Designing a minibinder for a Terriglobus blue-light sensor

The target is a Terriglobus protein of the family that senses blue light using FAD.

Target sequence: MEYRLIYCSRNRIEGSEQQIAEEIEKILISSRRNNEQHNITGALLFNGLAFAQVLEGPRAAVEAIYATICEDNRNSHNVLLETGDIAKRDFARWSMAYSGPDSNGHLYEHLKLADVETDGAGVAKRVLDLLKSVVHAHV

Starting binder: SEEERAAAELLFDILIQLIEHALKQGDKEEARELQEDIAQQPKTDPHFRKAYDEFARNNGPKFKDILLQ

The predicted pose of the binder on its target:
């Protein structure tokens, strides 16, 4: 049985657009390495003001990395959106997929209509669906 | 497009979650800063303006209570 955790948080990275992109790259490099070592997969959404993230793996490992994330100064005010056992990972091939500004600033280019829930769905479900559409675009 | 609207609505919903959390923690300054950030987005991006208007319409009094205080 796999465990899934979804949260959002306030961005606390400061600086120019380039400096923020560099800090995001550092986060991705270290989290991909750490996640691979601990059998964690997932995806990260960054929109300039907030983070949202899906983490999948063994419960103890997922809970430990979330505790570390809550203490990381690059974000604050973490809000847990969903936790629970899942039968199957959605991001099994990705130590950390990413959706957010790149050097070109394109945030929405990976969304697909078929994968996005309509109004009324909870925030956790919509975060999950958006990030799933990103990884499906990168087959 | 519907993709851009859906993404903008998710952004506002995430930010509302963060505001509600900050208020629950008694961090009124953080809540006010987030409210101001949200209020500025529609002025600089037509997609956010559309999403802001749609979000306000769909969430009615709750949206106004959070963002227009």

Every complex described here is a computed model, and every binding outcome is a prediction rather than a measurement.

In the binder's first helix, E2 grazes target L113 and A8 has no lasting contact. What does E2->K/A8->H do?

Result: Predicted binding is essentially unchanged, so the starting design remains the current lead. H8 reaches target Y108 to no evident benefit, and K2 finds no steady partner.

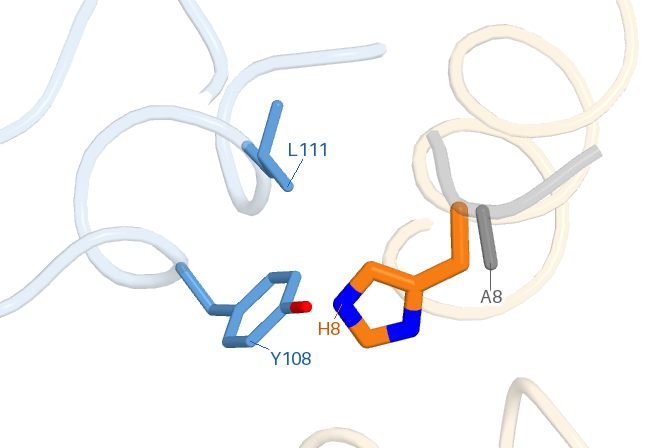
Binder A8->H beside target Y108 and L111, with the old side chain gray, the new one orange and target residues blue. In every panel, a dashed line is a polar contact in that particular model; the description keeps to bonds found in a majority of the models.

Binder D37, in the second helix, forms a salt bridge with target R10 and touches L49. How does A8->I/D37->P fare?

Result: The pair is computed to be unfavorable, and the model cannot place the binder reliably. Proline removes the charge and tends to break helices, making it the likelier cause.

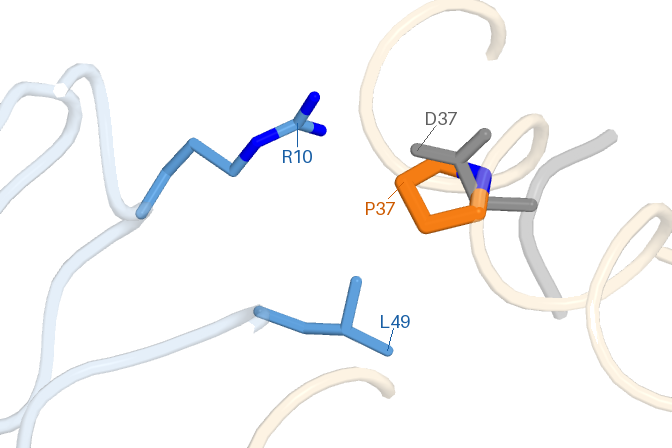
Binder D37->P with target R10 and L49.

Binder A6 has no regular partner, while loop residue D27 hydrogen-bonds to target H77. What follows from A6->Q/D27->N?

Result: The variant is less likely to bind, by the model, and its position is uncertain. The contacts do not reveal which change is responsible.

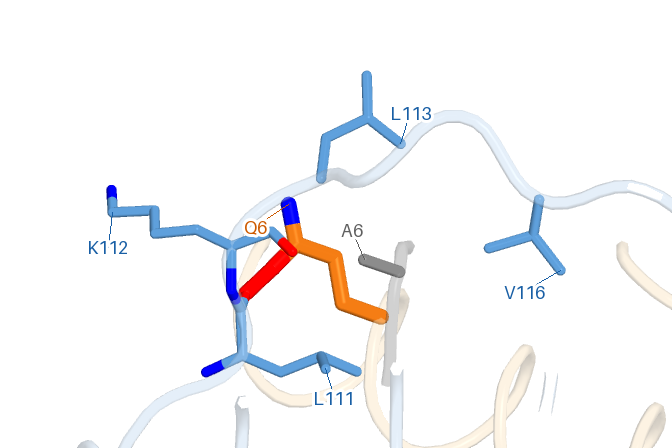
Binder A6->Q near target L111, K112, L113 and V116.

Binder Q17, in the first helix, lies against target L81 and V123, and E2 skims L113. What about E2->L/Q17->V?

Result: This step is a predicted gain and becomes the current lead. L2 rests on target L113, while V17 meets C8 and V79. Nonpolar side chains plausibly suit these nonpolar neighbors, though neither change is tested alone.

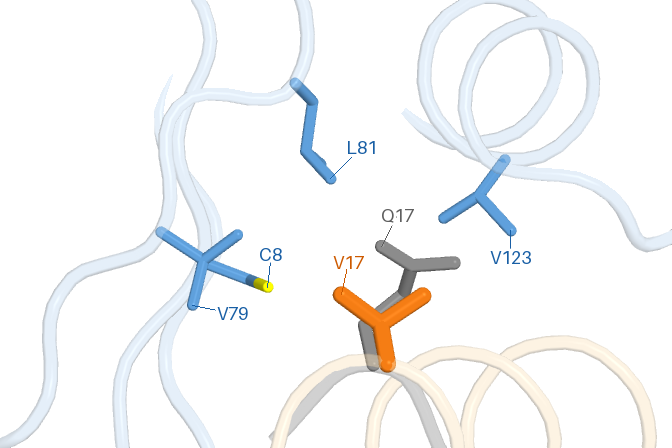
Binder Q17->V among target C8, V79, L81 and V123.

Binder E3 touches target Y108 and L111, and L34 in the second helix leans on target R10. What happens with E3->F/L34->D?

Result: The changes are predicted to stabilize the complex, and both are carried forward. F3 covers target L111, L130 and V134, while D34 adds a salt bridge to R10. Each seems a better match: a ring for a greasy patch and an acid for an arginine.

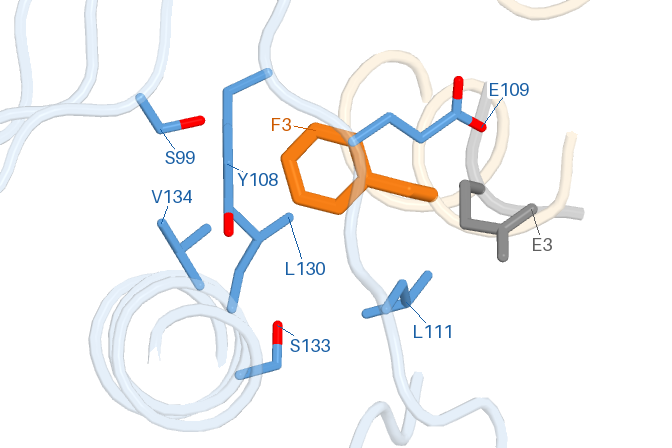
Binder E3->F near target Y108, L111, L130 and V134.

Binder L10 contacts target R126, V127 and L130; L15 touches L49; L18 spans C8, S9, R10 and V79; and E30 pairs with R10 and R12 beside H77. What comes of L10->D/L15->M/L18->H/E30->I?

Result: The predicted loss is large, with no dependable binding arrangement. Polar groups replace leucines at 10 and 18 while position 30 loses its charge, so several mismatches may add up.

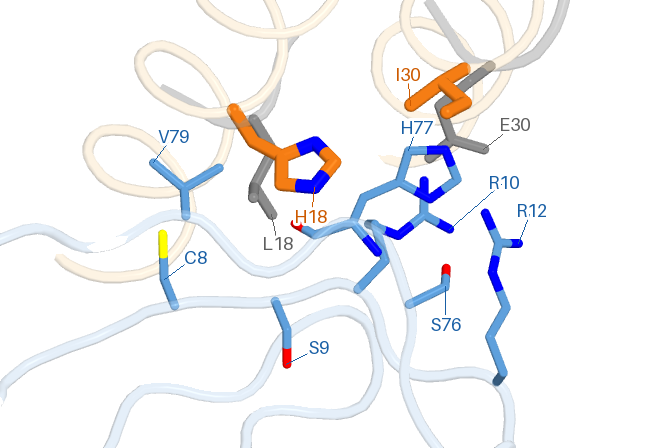
Binder L18->H/E30->I, laid onto the earlier design's pose, with target C8, R10, R12, H77 and V79.

Binder F3 and L10 both touch target L130, with F3 also on L111 and V134, and L10 on R126 and V127. How does the model treat F3->Y/L10->A?

Result: The step is computed to be neutral, and the current lead stays. Y3 hydrogen-bonds to target S99 and touches Y108, L111 and L130. A10 keeps only R126, but binder I14 now reaches V127 and E9 pairs with R126, which may compensate.

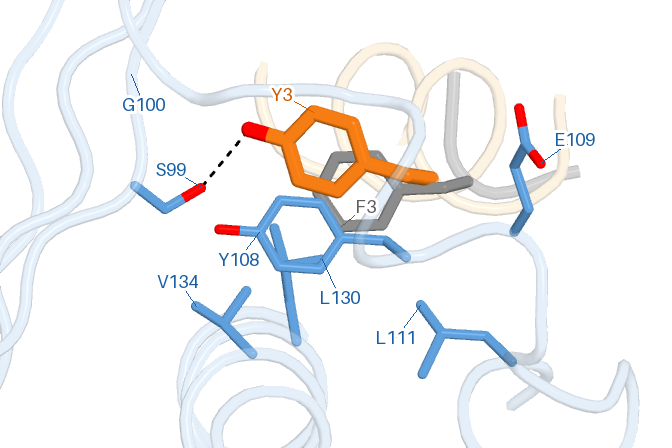
Binder F3->Y near target S99, Y108, L111 and L130.

Binder L2 brushes target L113, F3 occupies its nonpolar patch, H21 touches V79, and D34 pairs with R10. What is the effect of L2->M/F3->H/H21->Y/D34->Y?

Result: The set is predicted to impair binding severely. M2 meets target E109 and Y21 stays on V79, but H3 has no stable contact and Y34 touches R10 without a salt bridge. The vacated patch and lost charge pair are plausible causes.

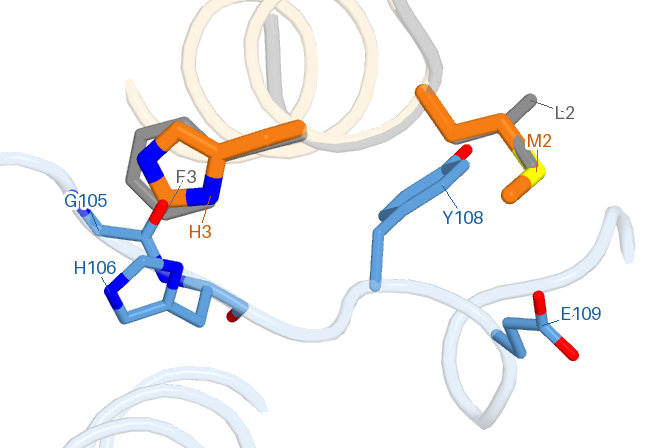
Binder F3->H/L2->M near target G105, H106, Y108 and E109, with the old binder laid onto the new pose.

Binder E4 has no steady partner, D13 pairs with target R126, L15 touches L49, and L18 lies across C8 to R10 and V79. Where does E4->H/D13->N/L15->E/L18->R lead?

Result: By the model, this variant is far less likely to bind, and it has no trustworthy placement. R18 would bring positive charge beside target R10, and N13 cannot form a salt bridge, so both are suspects.

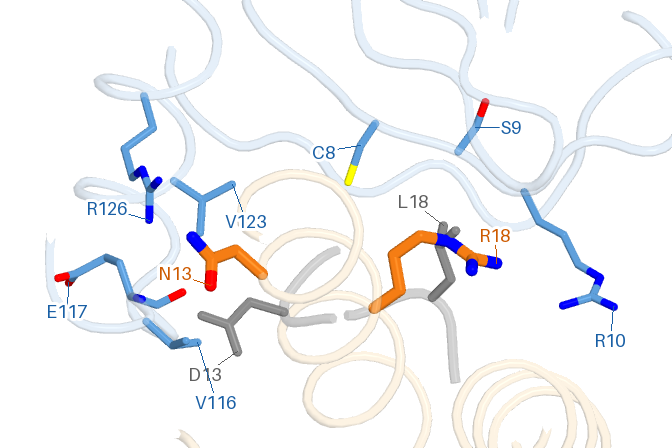
Binder L18->R/D13->N with target C8, S9, R10 and R126.

Binder S1 makes no lasting contact, F3 and L10 flank target L130, and E33 in the second helix pairs with target R12. What does S1->V/F3->I/L10->V/E33->Q bring?

Result: It brings a predicted loss. V10 keeps the leucine's partners, but I3 retains only target L111, and neither V1 nor Q33 engages. Shorter reach at 3 and the missing charge at 33 may both matter.

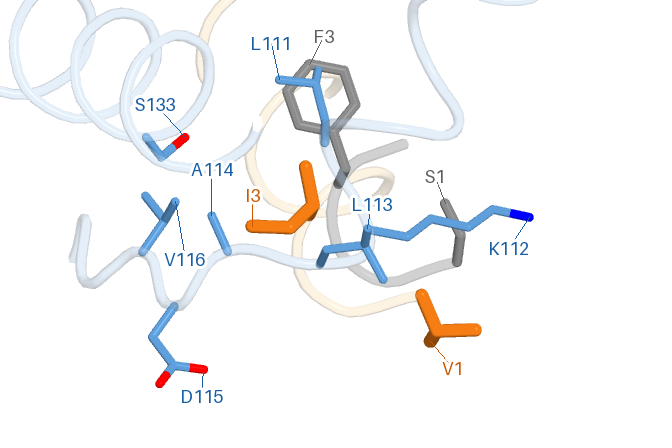
Binder F3->I/S1->V near target L111 to V116 and S133.

Binder L18 sits on target C8 to R10 and V79, while D37 pairs with R10 and touches L49. How does L18->M/D37->M compare?

Result: The pair is predicted to destabilize the complex. M18 loses target V79, and M37 touches R10 and L49 without the salt bridge, a likely cost. Binder D27 also loses its hydrogen bond to target H77.

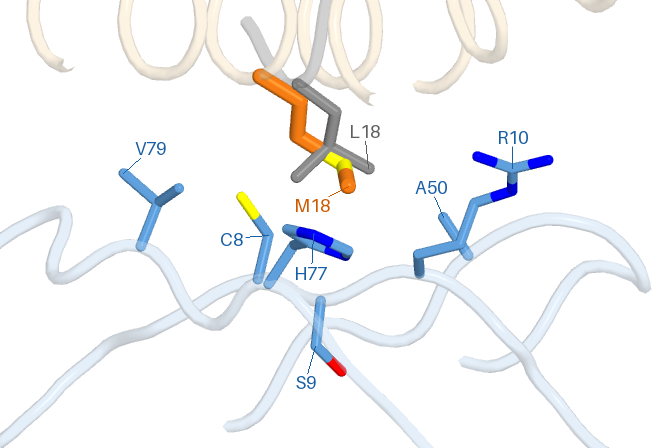
Binder L18->M with target C8, S9, R10 and V79.

Binder A7 and E9 only skim target L130 and R126, respectively; D13 pairs with R126, and E30 with R10 and R12. What happens with A7->Q/E9->R/D13->E/E30->Q?

Result: The set is computed to be favorable and becomes the current lead. Q7 hydrogen-bonds to the backbone of target G100, E13 keeps the R126 salt bridge, and Q30 hydrogen-bonds to R12 and H77. R9 reaches target V116, though it sits near the like-charged R126. The new hydrogen bonds may help, but no change can be credited alone.

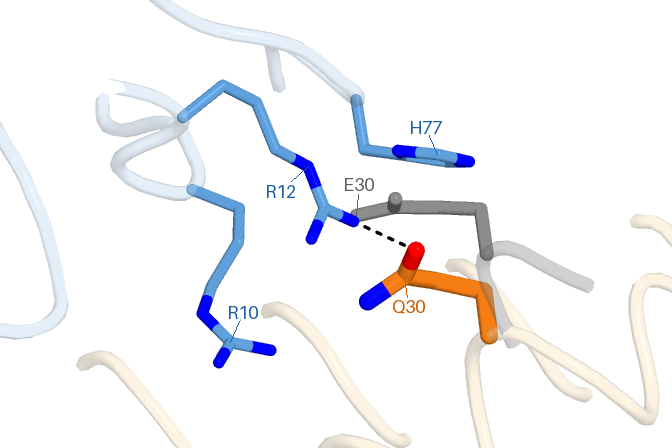
Binder E30->Q with target R10, R12 and H77.

Binder L18 now contacts target C8, S9 and R10, and D53 in the third helix has no regular partner. What about L18->M/D53->E?

Result: There is no appreciable predicted change, and neither is kept. M18 holds the same partners and E53 gains none. This suggests that D37->M caused the earlier loss alongside L18->M, although the surrounding sequence now differs.

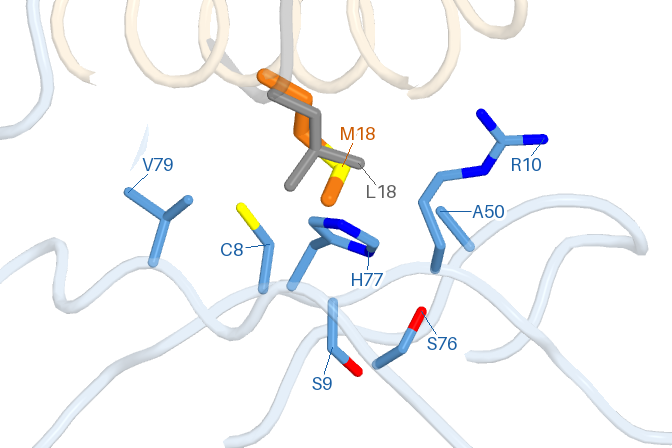
Binder L18->M beside target C8, S9 and R10.

Binder L2 now just grazes target L111, and E20 in the first helix has no lasting contact. What does L2->K/E20->S do?

Result: The step is predicted to improve binding and gives a new current lead. K2 forms a salt bridge with target E109, while S20 stays unengaged. Binder F3, F12 and E13 gain contacts with target N104, V116 and the E117 backbone, respectively, though some others lapse. Lysine at 2 found no partner in the first step, so its value probably depends on context.

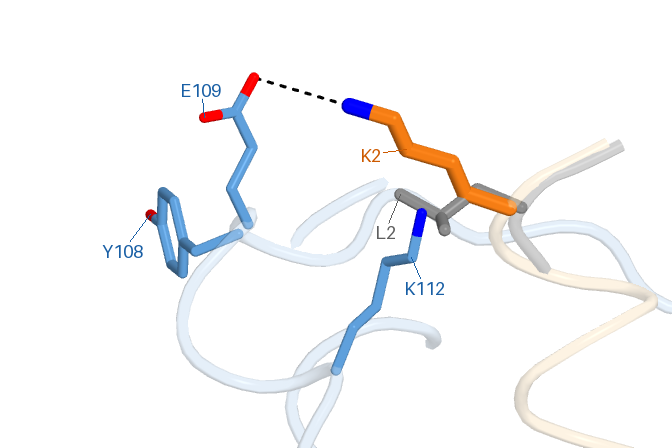
Binder L2->K near target Y108, E109 and K112.

Binder F3 contacts target N104, G105, L130 and V134; L15 brushes R10 and L49; E33 pairs with R12, and D37 with R10. How does F3->M/L15->Y/E33->L/D37->E fare?

Result: It is computed to be strongly unfavorable. Y15 reaches target L49 and A50, but M3 keeps only N104, and both salt bridges disappear. E37 is still acidic yet touches only L49, hinting that length matters there as well as charge.

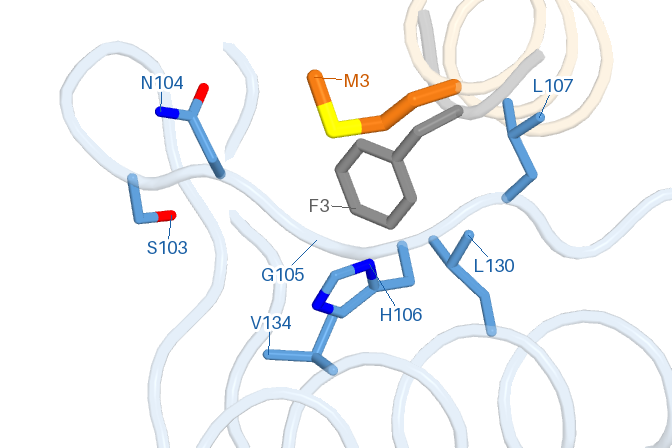
Binder F3->M near target N104, G105, L130 and V134.

Binder E4 lacks a steady partner, and Q30 hydrogen-bonds to target R12 and H77. What follows from E4->K/Q30->E?

Result: The variant is about as likely to bind, by the model, so the current lead stands. K4 hydrogen-bonds to the backbone of target P101 and S103, and E30 pairs with R10 and R12. Position 30 appears to accept either an amide or an acid.

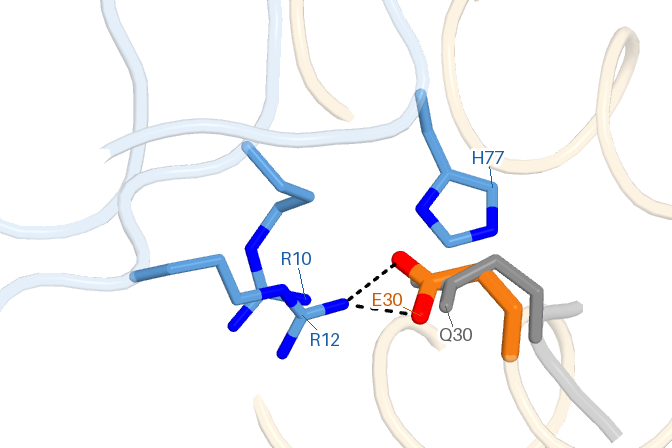
Binder Q30->E beside target R10, R12 and H77.

Binder K2 pairs with target E109, and Q30 bonds to R12 and H77. What is the outcome of K2->Y/Q30->L?

Result: The changes are predicted to impair binding. Y2 still touches target E109 and L30 touches H77, but their polar bonds are gone. A new hydrogen bond from binder H21 to H77 apparently does not make up for them.

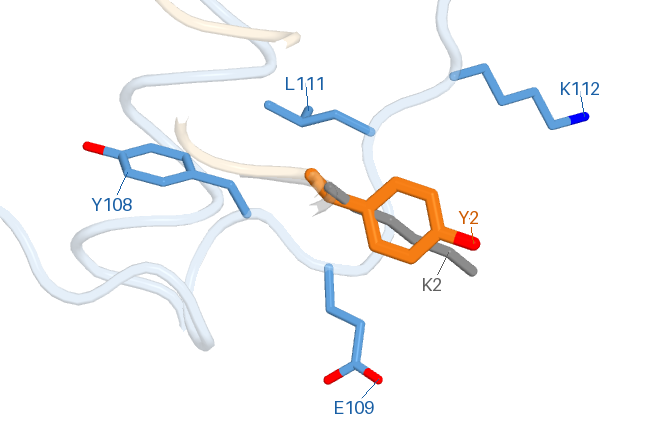
Binder K2->Y near target Y108, E109, L111 and K112.

Binder E13 pairs with target R126, touches V116 and bonds to the E117 backbone. Binder I14 rests on target C8, while E33 and D34 pair with R12 and R10, respectively. What comes of E13->D/I14->V/E33->M/D34->P?

Result: A large predicted loss follows, and the model finds no convincing placement. Aspartate at 13 served in earlier leads, so likelier causes are the acids removed at 33 and 34 and the proline within a helix.

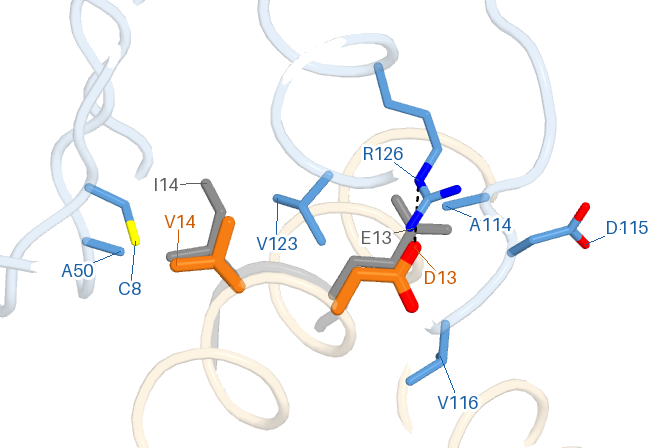
Binder E13->D/I14->V near target C8, V116, V123 and R126.

The best design overall is the one produced by L2->K/E20->S. Relative to the start, it carries E2->K/E3->F/A7->Q/E9->R/D13->E/Q17->V/E20->S/E30->Q/L34->D. It is far more likely to bind, by the model, and its interface is predicted with confidence.

Final binder: SKFERAQARLLFEILIVLISHALKQGDKEQAREDQEDIAQQPKTDPHFRKAYDEFARNNGPKFKDILLQ

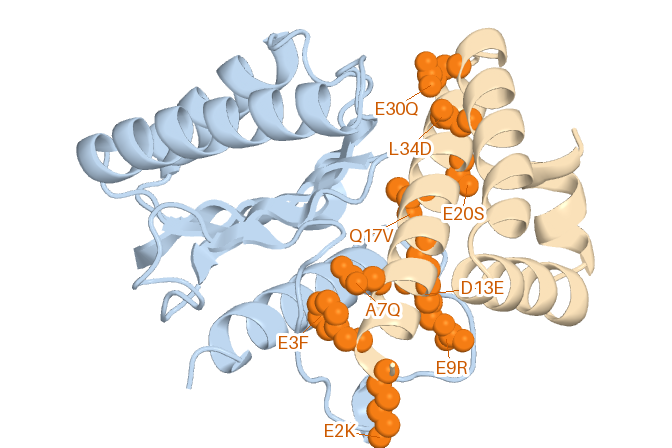
The whole final complex, with the target pale blue, the binder pale orange and side chains that differ from the start as orange spheres.

The predictions favor a first helix with a nonpolar face. It offers a large aromatic ring at 3 for target L130 and V134, and aliphatic side chains at 10, 14, 17 and 18 for L45, V127, C8, V123 and V79. Some latitude exists, since Y3 with A10, and M18, appear in neutral steps. Polar anchors border this face: K2 for target E109, Q7 for the G100 backbone, and an acid at 13 for R126.

On the second helix, the predictions favor partners for target R10 and R12: glutamate at 33, aspartate at 34 and 37, and glutamine or glutamate at 30, which also meets target H77. They disfavor variants with proline in this helix, nonpolar replacements for these polar residues, polar or charged groups at 10 and 18, or histidine, isoleucine or methionine in place of F3. Because changes always came in groups, these preferences for single positions remain inferences.